A nanobody against a pyridoxamine 5'-phosphate oxidase domain

The target is a pyridoxamine 5'-phosphate oxidase N-terminal domain-containing protein: MVMALPQSVKKILQDKTYGHVVTRNADGTPQVTMVWMDVEGDEVLFNTAEGRLKPKNLRRDPRVIVSVQDRNDPQSHMVLHGKASVTEAGADQHIDKLAKRFLGADKYPFRRPGEKRLIVRIKVDRIGGYGPKMQPWT

The starting nanobody, numbered sequentially along its chain, is: DVQLQESGGGLVQAGGSLRLSCAASGSDLPDLLVGWWRQAPGKEREFVARIVLEANIKLADSVKGRFTISIDSAENTLALQMNRLKPEDTAVYYCFARVLREYWGQGTQVTVSS

Predicted starting complex, target first:
């Protein structure tokens, strides 16, 4: 059941925010990695590359959990539950956008020859955790 | 979860070079905070170099200009190129990775003789 994201959630995701992404391996065990977070409309985004475990896991099982903590307020954290899709279109422009935000660089400087960037788009269906003053995310 | 295996340590004369390697399994290194720490006899473990998400590189001041850190995504290995080695660089060098918990290799000995 896809939901619209509260503005308070979007504000955090539009900043220089890291997230921990949980995907499921083939044997059912969790994989946890770090990503640069992004948001577009009501979809949560991150960027990755072809050949890595995250896109392999998400294509097999699109269930994803993302955990984000506000470093300026350690009581504020969100846990985003949703389903992911993996696409190539626009991914090179997207990693450049993230490089500008996180590194101050106009282009992502660590591309490898032949590397194919990917966007993971997450349609969120549930938000856990607490926002400012221990309030639910609304 | 993440397993790390260092290699490439050994004995080298001052002014020489060594390249340390750390093979990883269980996760892709570009998706992590990864780096090198070292511990000399009788000293606390100290930071050498790190990469966060293949992008943010930091080196300790004592090794800037001499050491280079890099990831080979295809081989899923982390490297430390150490040039112009000094006796003060003698230590056990540890590969390190972090996501939610810390992962450490067993260490590789580097000895720099005068």
């Amino acid at each position: 059941m896809v939901m619209a994201l509260p503005q308070s959630v979007k504000k955090i995701l539009q900043d220089k925010t890291y997230g921990h992404v949980v995907t499921r391996n083939a044997d059912g065990t969790p994989q946890v990695t770090m990503v640069w977070m992004d948001v577009e409309g009501d979809e949560v985004l991150f960027n990755t590359a072809e050949g890595r475990l995250k896109p392999k896991n998400l294509r097999r099982d699109p269930r994803v959990i993302v955990s984000v903590q506000d470093r300026n307020d350690p009581q504020s954290h969100m846990v985003l539950h949703g389903k992911a899709s993996v696409t190539e279109a626009g991914a090179d422009q997207h990693i450049d956008k993230l490089a500008k935000r996180f590194l101050g660089a106009d282009k992502y400087p660590f591309r490898r020859p032949g590397e194919k960037r990917l966007i993971v788009r997450i349609k969120v269906d549930r938000i856990g955790g607490y926002g400012p003053k221990m309030q639910p995310w609304t | 979860d993440v397993q790390l295996q260092e290699s490439g340590g050994g004995l080298v004369q001052a002014g020489g070079s060594l390249r340390l390697s750390c093979a990883a399994s269980g996760s892709d290194l570009p998706d992590l905070l990864v780096g090198w720490w070292r511990q000399a006899p009788g000293k606390e473990r100290e930071f050498v170099a790190r990469i966060v998400l293949e992008a943010n590189i930091k080196l300790a001041d004592s090794v800037k200009g001499r050491f280079t850190i890099s990831i080979d995504s295809a081989e899923n290995t982390l490297a430390l190129q150490m040039n112009r080695l000094k006796p003060e660089d003698t230590a056990v060098y540890y590969c390190f990775a972090r996501v939610l918990r810390e992962y450490w290799g067993q260490g590789t000995q580097v000895t720099v003789s005068s």

The structures and outcomes described here are unverified predictions from a structural model, not measurements.

What does L to I at position 33, in the binder's CDR1, do to binding? Prediction: it weakens binding relative to the incumbent, the best design so far, which here is the starting one. The leucine only grazes target M34, yet its isomer leaves the model without a reliable pose. So light a contact does not explain the loss, and L33 stays.

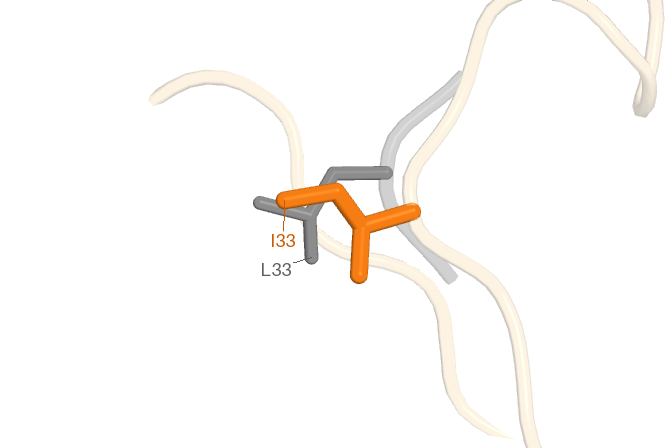
L to I at position 33, with no target residue near enough to draw; close-ups show old side chains gray, new ones orange and target residues blue. Here and below, any dashes link polar atoms that lie close in one sampled model; the text follows the consensus of the predictions, so the two can differ.

How would you rate D to V at position 28 (CDR1), L to D at 53 (CDR2) and V to F at 99 (CDR3) for affinity? Prediction: strongly negative, and the incumbent stands. Binder D28 lies against target R52 and hydrogen-bonds to the backbone of target L53, a bond that valine's side chain cannot make. Binder L53 rests on target Y18, M34, V35 and W36, a greasy surface ill suited to a charge, while phenylalanine may crowd target V32 and T33, where V99 sits. No dependable pose emerges, and any of the edits could be responsible.

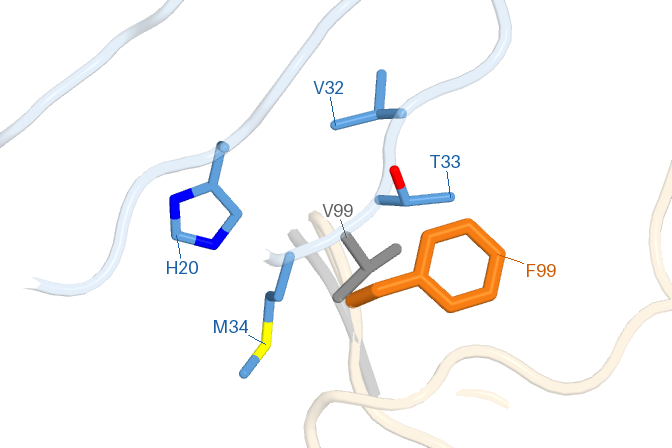
V to F at position 99, overlaid on the earlier pose, with target H20, V32, T33 and M34.

What does V to S at position 52, in CDR2, do to the strength of the complex? Prediction: it weakens it greatly, so valine is kept. The valine just brushes target Y18 and M34, and the serine mutant cannot be placed with confidence. Perhaps a nonpolar side chain here supports the loop as well as meeting the target.

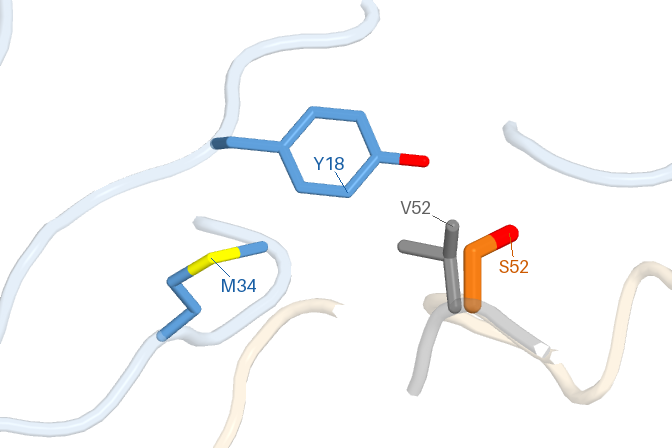
V to S at position 52, overlaid on the earlier pose, with target Y18 and M34.

What does P to E at position 30, in CDR1, do to binding? Prediction: it weakens binding sharply, and proline stays. Binder P30 packs against target R52. An acid beside an arginine sounds attractive, but the model finds no convincing pose. Proline restricts the backbone, and that stiffness may hold the loop in a useful shape.

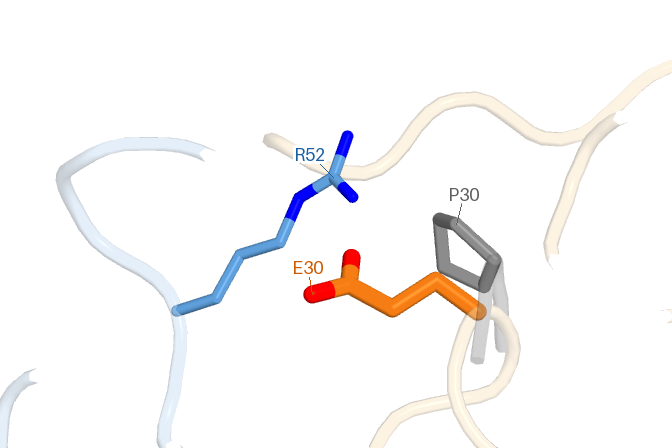
P to E at position 30, with target R52.

Are L to S at position 33 and E to D at 54, in CDR2, positive, negative or null for affinity? Prediction: very negative, most likely, and neither is kept. Binder E54 forms a salt bridge with target R52 and both packs against and hydrogen-bonds to target Y108. Aspartate keeps the charge with less reach, while serine removes nonpolar bulk near target M34. The pose becomes uncertain, and we cannot separate the two effects.

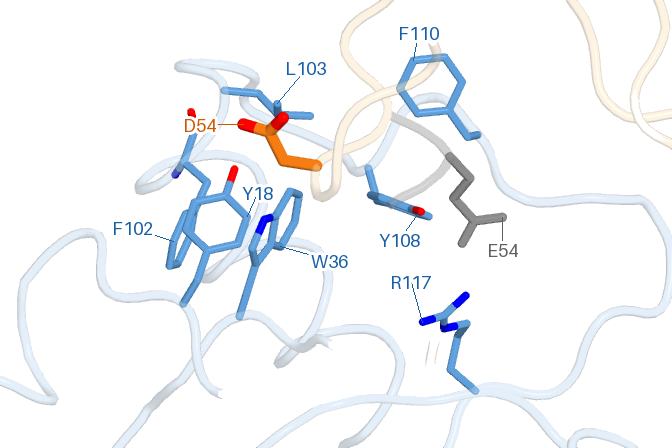
E to D at position 54, overlaid on the earlier pose, with target residues including W36, Y108 and F110.

What do P to D at position 30 and V to T at 34, both in CDR1, do to the strength of the complex? Prediction: they weaken it greatly, with no trustworthy pose, and both are dropped. An acid again replaces the proline against target R52, which fits the idea that charge cannot stand in for the ring. Binder V34 has no consistent target contact, but its edit could still disturb the nanobody itself.

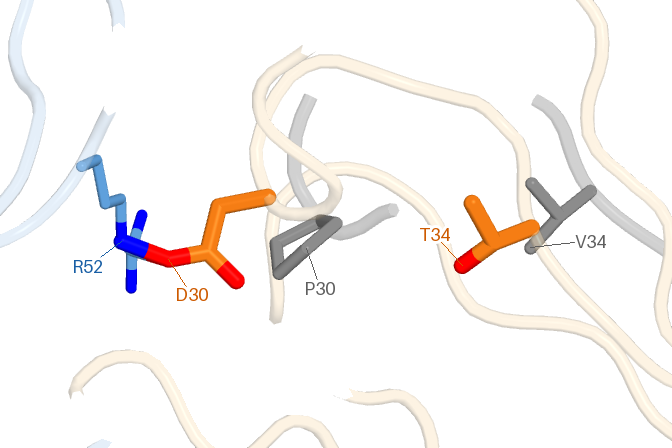
P to D at position 30 and V to T at 34, with target R52.

What do V to I at position 52 and E to M at 54 do to binding? Prediction: they strengthen it, and this mutant becomes the incumbent. Isoleucine brushes target Y18 and M34 much as valine does. Methionine gives up the glutamate's links to target R52 and Y108 and lies against target F110, while the binder's framework A74 gains contact with target R112. A flexible nonpolar chain suits an aromatic ring and costs less to strip of water than an acid, though the credit belongs to the pair.

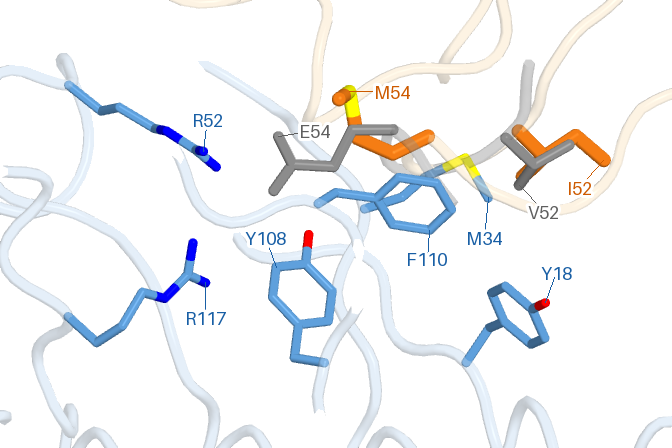
E to M at position 54 and V to I at 52, with target Y18, M34, R52, Y108, F110 and R117.

How would you rate three CDR1 edits for affinity: S to N at position 27, D to S at 28 and D to V at 31? Prediction: strongly negative, so the incumbent holds. Binder S27 only skims the target, but D31 forms salt bridges with target R52 and K54, packs on T33 and shares a backbone hydrogen bond with M34. Removing it along with D28 takes both acids away from a positively charged patch, which plausibly explains why no reliable pose remains.

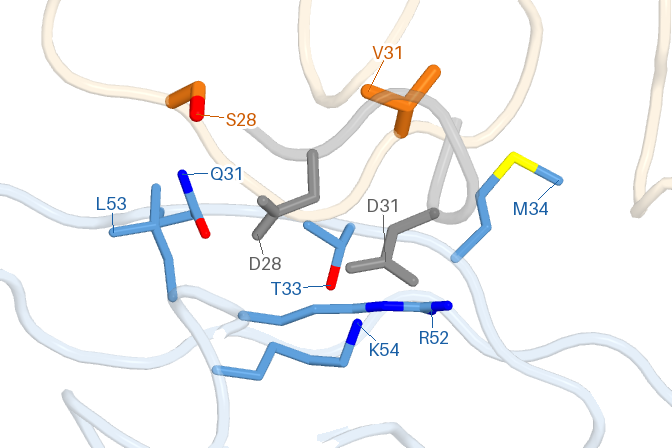
D to V at position 31 and D to S at 28, overlaid on the earlier pose, with target residues including R52, L53 and K54.

What do S to T at position 27, L to M at 32 and L to I at 33, all in CDR1, do to the strength of the complex? Prediction: they strengthen it, and all three enter the incumbent. Threonine still skims target T33 and L53, and methionine loses the leucine's faint touch on target V32 and T33. Binder I33 now packs properly on target M34, and binder V99 gains contact with target H20 and M34. Recall that the same isoleucine fares worse alone in the starting design: its value seems to depend on the residues around it.

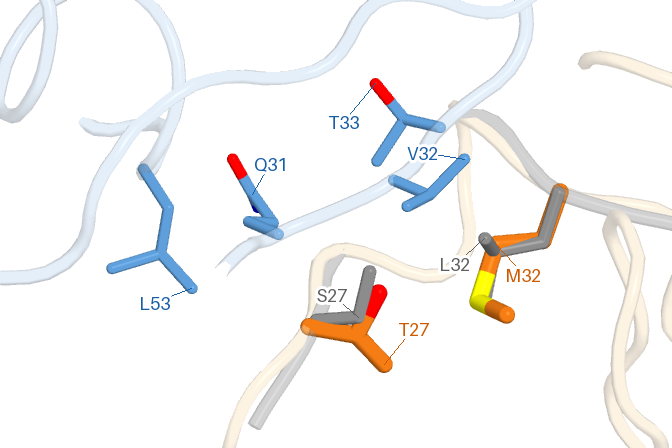
S to T at position 27 and L to M at 32, with target Q31, V32, T33 and L53.

What do D to I at position 28, P to I at 30 and L to F at 53 do to binding? Prediction: they weaken it severely, and none is carried forward. The isoleucines remove an acid and a rigid ring beside target R52. Phenylalanine is nonpolar like the leucine, but may be too bulky against target Y18, M34 and V35. Without a credible pose, we cannot apportion the blame.

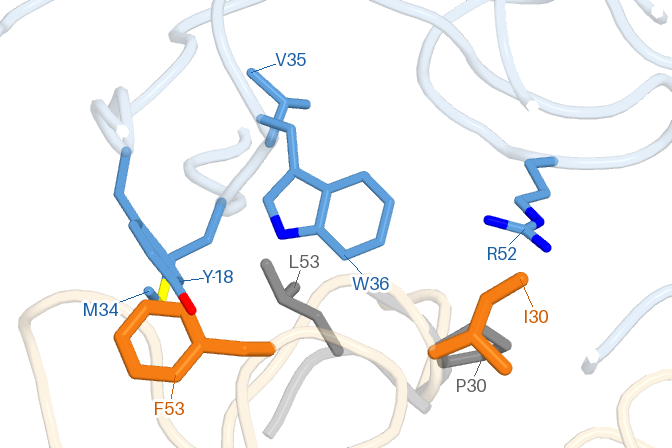
L to F at position 53 and P to I at 30, overlaid on the earlier pose, with target Y18, M34, V35, W36 and R52.

Are D to N at position 28 and V to L at 99 positive, negative or null for affinity? Prediction: very negative, most likely, leaving the incumbent in place. Both edits look conservative, yet the model cannot settle on a pose. Asparagine can still hydrogen-bond but brings no charge to target R52. Leucine may be too long where binder V99 already meets target H20, V32, T33 and M34.

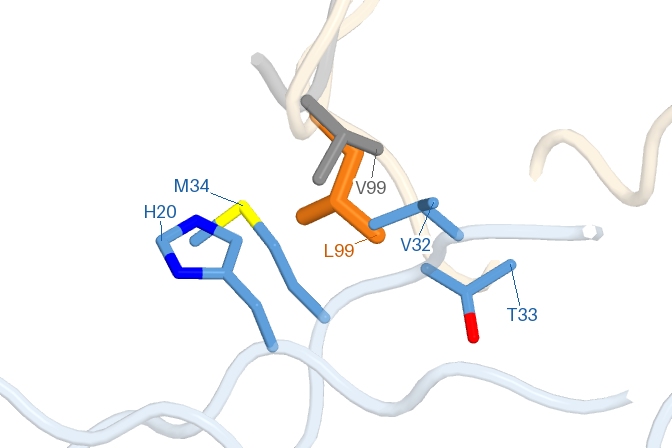
V to L at position 99, overlaid on the earlier pose, with target H20, V32, T33 and M34.

What do I to L at position 33, I to L at 52 and M to E at 54 do to the strength of the complex? Prediction: they weaken it greatly, and all are discarded. Binder L33 slips back to grazing target M34, but much else looks promising. Binder L52 packs on target Y18 and M34, E54 regains its bonds to target R52 and Y108 while touching F110, and binder A55 meets target W36. These contacts do not explain the drop, a reminder that a busier interface need not be a better one.

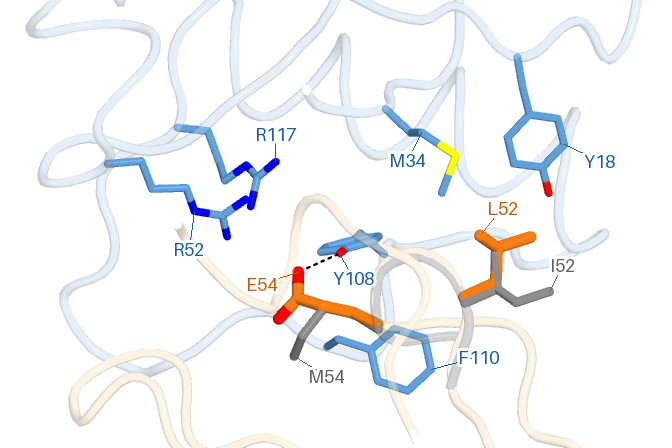
M to E at position 54 and I to L at 52, with target Y18, M34, R52, Y108, F110 and R117.

What does V to A at position 99 do to binding? Prediction: it strengthens binding, giving us a new incumbent. Alanine keeps the packing on target T33 and M34 and lets go of H20 and V32. This edit comes alone, so the credit is its own. A smaller side chain may let CDR3 sit more comfortably against the target's strand, in keeping with the poor showing of the mutants carrying leucine or phenylalanine here.

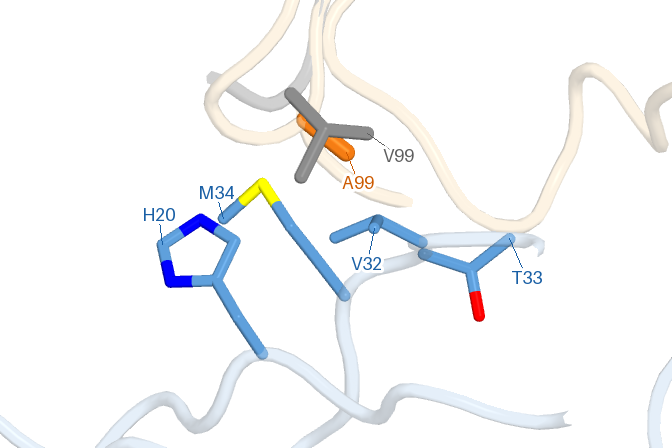
V to A at position 99, with target H20, V32, T33 and M34.

How would you rate D to K at position 28 and L to Q at 100, in CDR3, for affinity? Prediction: strongly negative, so both original residues stay. Lysine brings a positive charge toward target R52, and glutamine puts a polar amide where binder L100 covers target H20 and V32. Either change could explain the lack of a dependable pose.

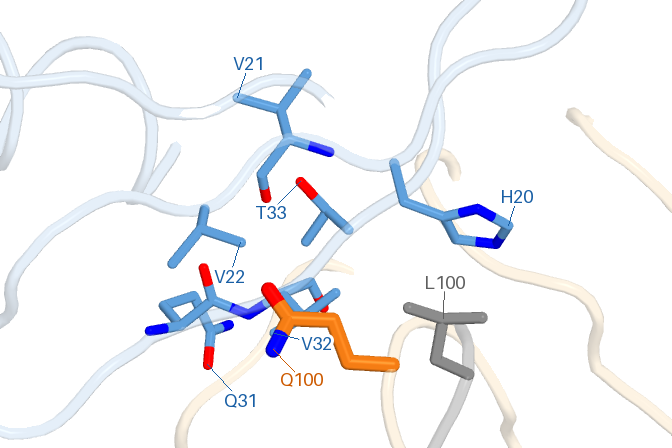
L to Q at position 100, overlaid on the earlier pose, with target residues including H20 and V32.

What do I to M at position 33 and R to K at 98, in CDR3, do to the strength of the complex? Prediction: nothing notable, and the incumbent keeps its place. Methionine touches target M34 more lightly than isoleucine does, while lysine keeps the arginine's charge and its glancing contact with that same residue. Together, these like-for-like swaps appear to be tolerated.

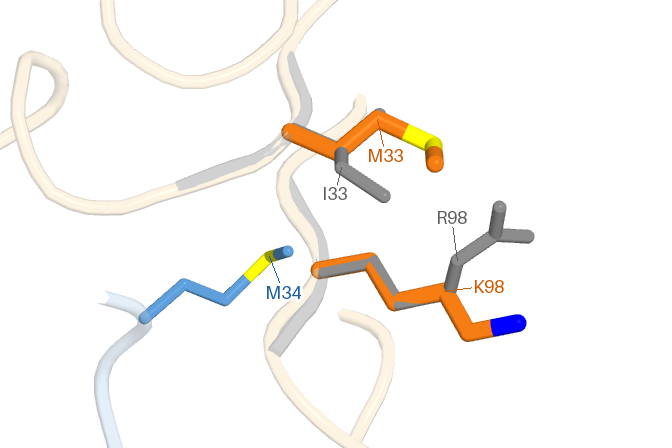
I to M at position 33 and R to K at 98, with target M34.

What do D to I at position 28, M to N at 54 and R to L at 98 do to binding? Prediction: they weaken it sharply, and none survives. Again the binder loses its acid beside target R52 and its hydrogen bond to target L53. Asparagine is also a shorter, more polar partner for target F110, and leucine removes a charge from CDR3. The model offers no secure pose to tell these effects apart.

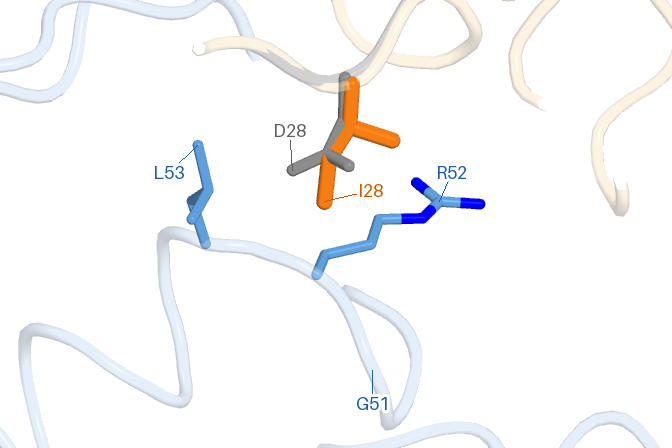
D to I at position 28, overlaid on the earlier pose, with target G51, R52 and L53.

Are L to S at position 53 and A to S at 99 positive, negative or null for affinity? Prediction: very negative, most likely, and the incumbent is unchanged. A pose remains, but it loosens. Where binder L53 packs on target M34 and V35, serine merely brushes Y18 and M34. Binder S99 only skims target H20, V32 and T33, and binder I52 loses its packing on target Y18. Small hydroxyl groups appear to be poor cover for this largely nonpolar surface.

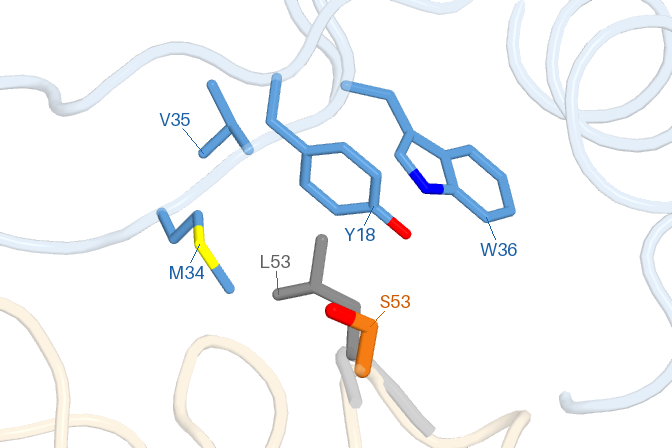
L to S at position 53, with target Y18, M34, V35 and W36.

The best design overall is the mutant that introduces A99, and it is predicted to bind far better than the start. It carries S to T at position 27, L to M at 32, L to I at 33, V to I at 52, E to M at 54 and V to A at 99: DVQLQESGGGLVQAGGSLRLSCAASGTDLPDMIVGWWRQAPGKEREFVARIILMANIKLADSVKGRFTISIDSAENTLALQMNRLKPEDTAVYYCFARALREYWGQGTQVTVSS

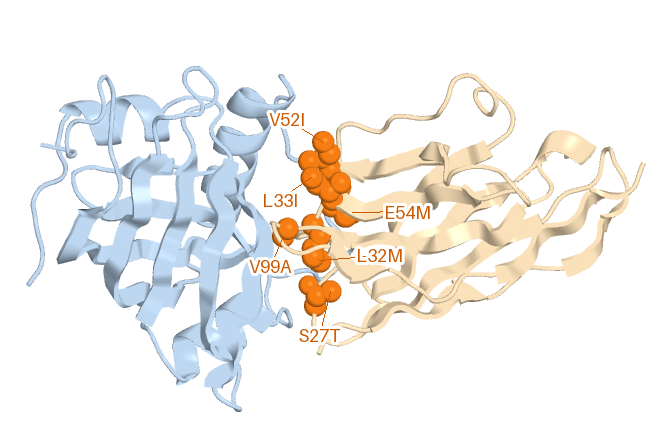
The final complex, with the target pale blue, the binder pale orange and the side chains that differ from the start as orange spheres.

So what does this target want? Around target R52, L53 and K54, the predictions favor binder aspartates at 28 and 31 with proline at 30. Every mutant that alters them loses its pose, although only the proline is tested alone.

Across the target's strands, they favor well-fitted nonpolar side chains: binder I33 on target M34, I52 on Y18, L53 on M34 and V35, a small A99 on T33 and M34, and L100 on H20 and V32. Near target F110, they favor binder M54 alongside A55, even at the cost of a salt bridge. Binder N56 adds a hydrogen bond to target Y18, and framework S73 and A74 meet target R112, though none of these is edited.

They argue against removing the CDR1 acids or proline, placing polar side chains at binder positions 52, 53 or 100, and adding bulk at 99, bearing in mind that most of those edits come in combination.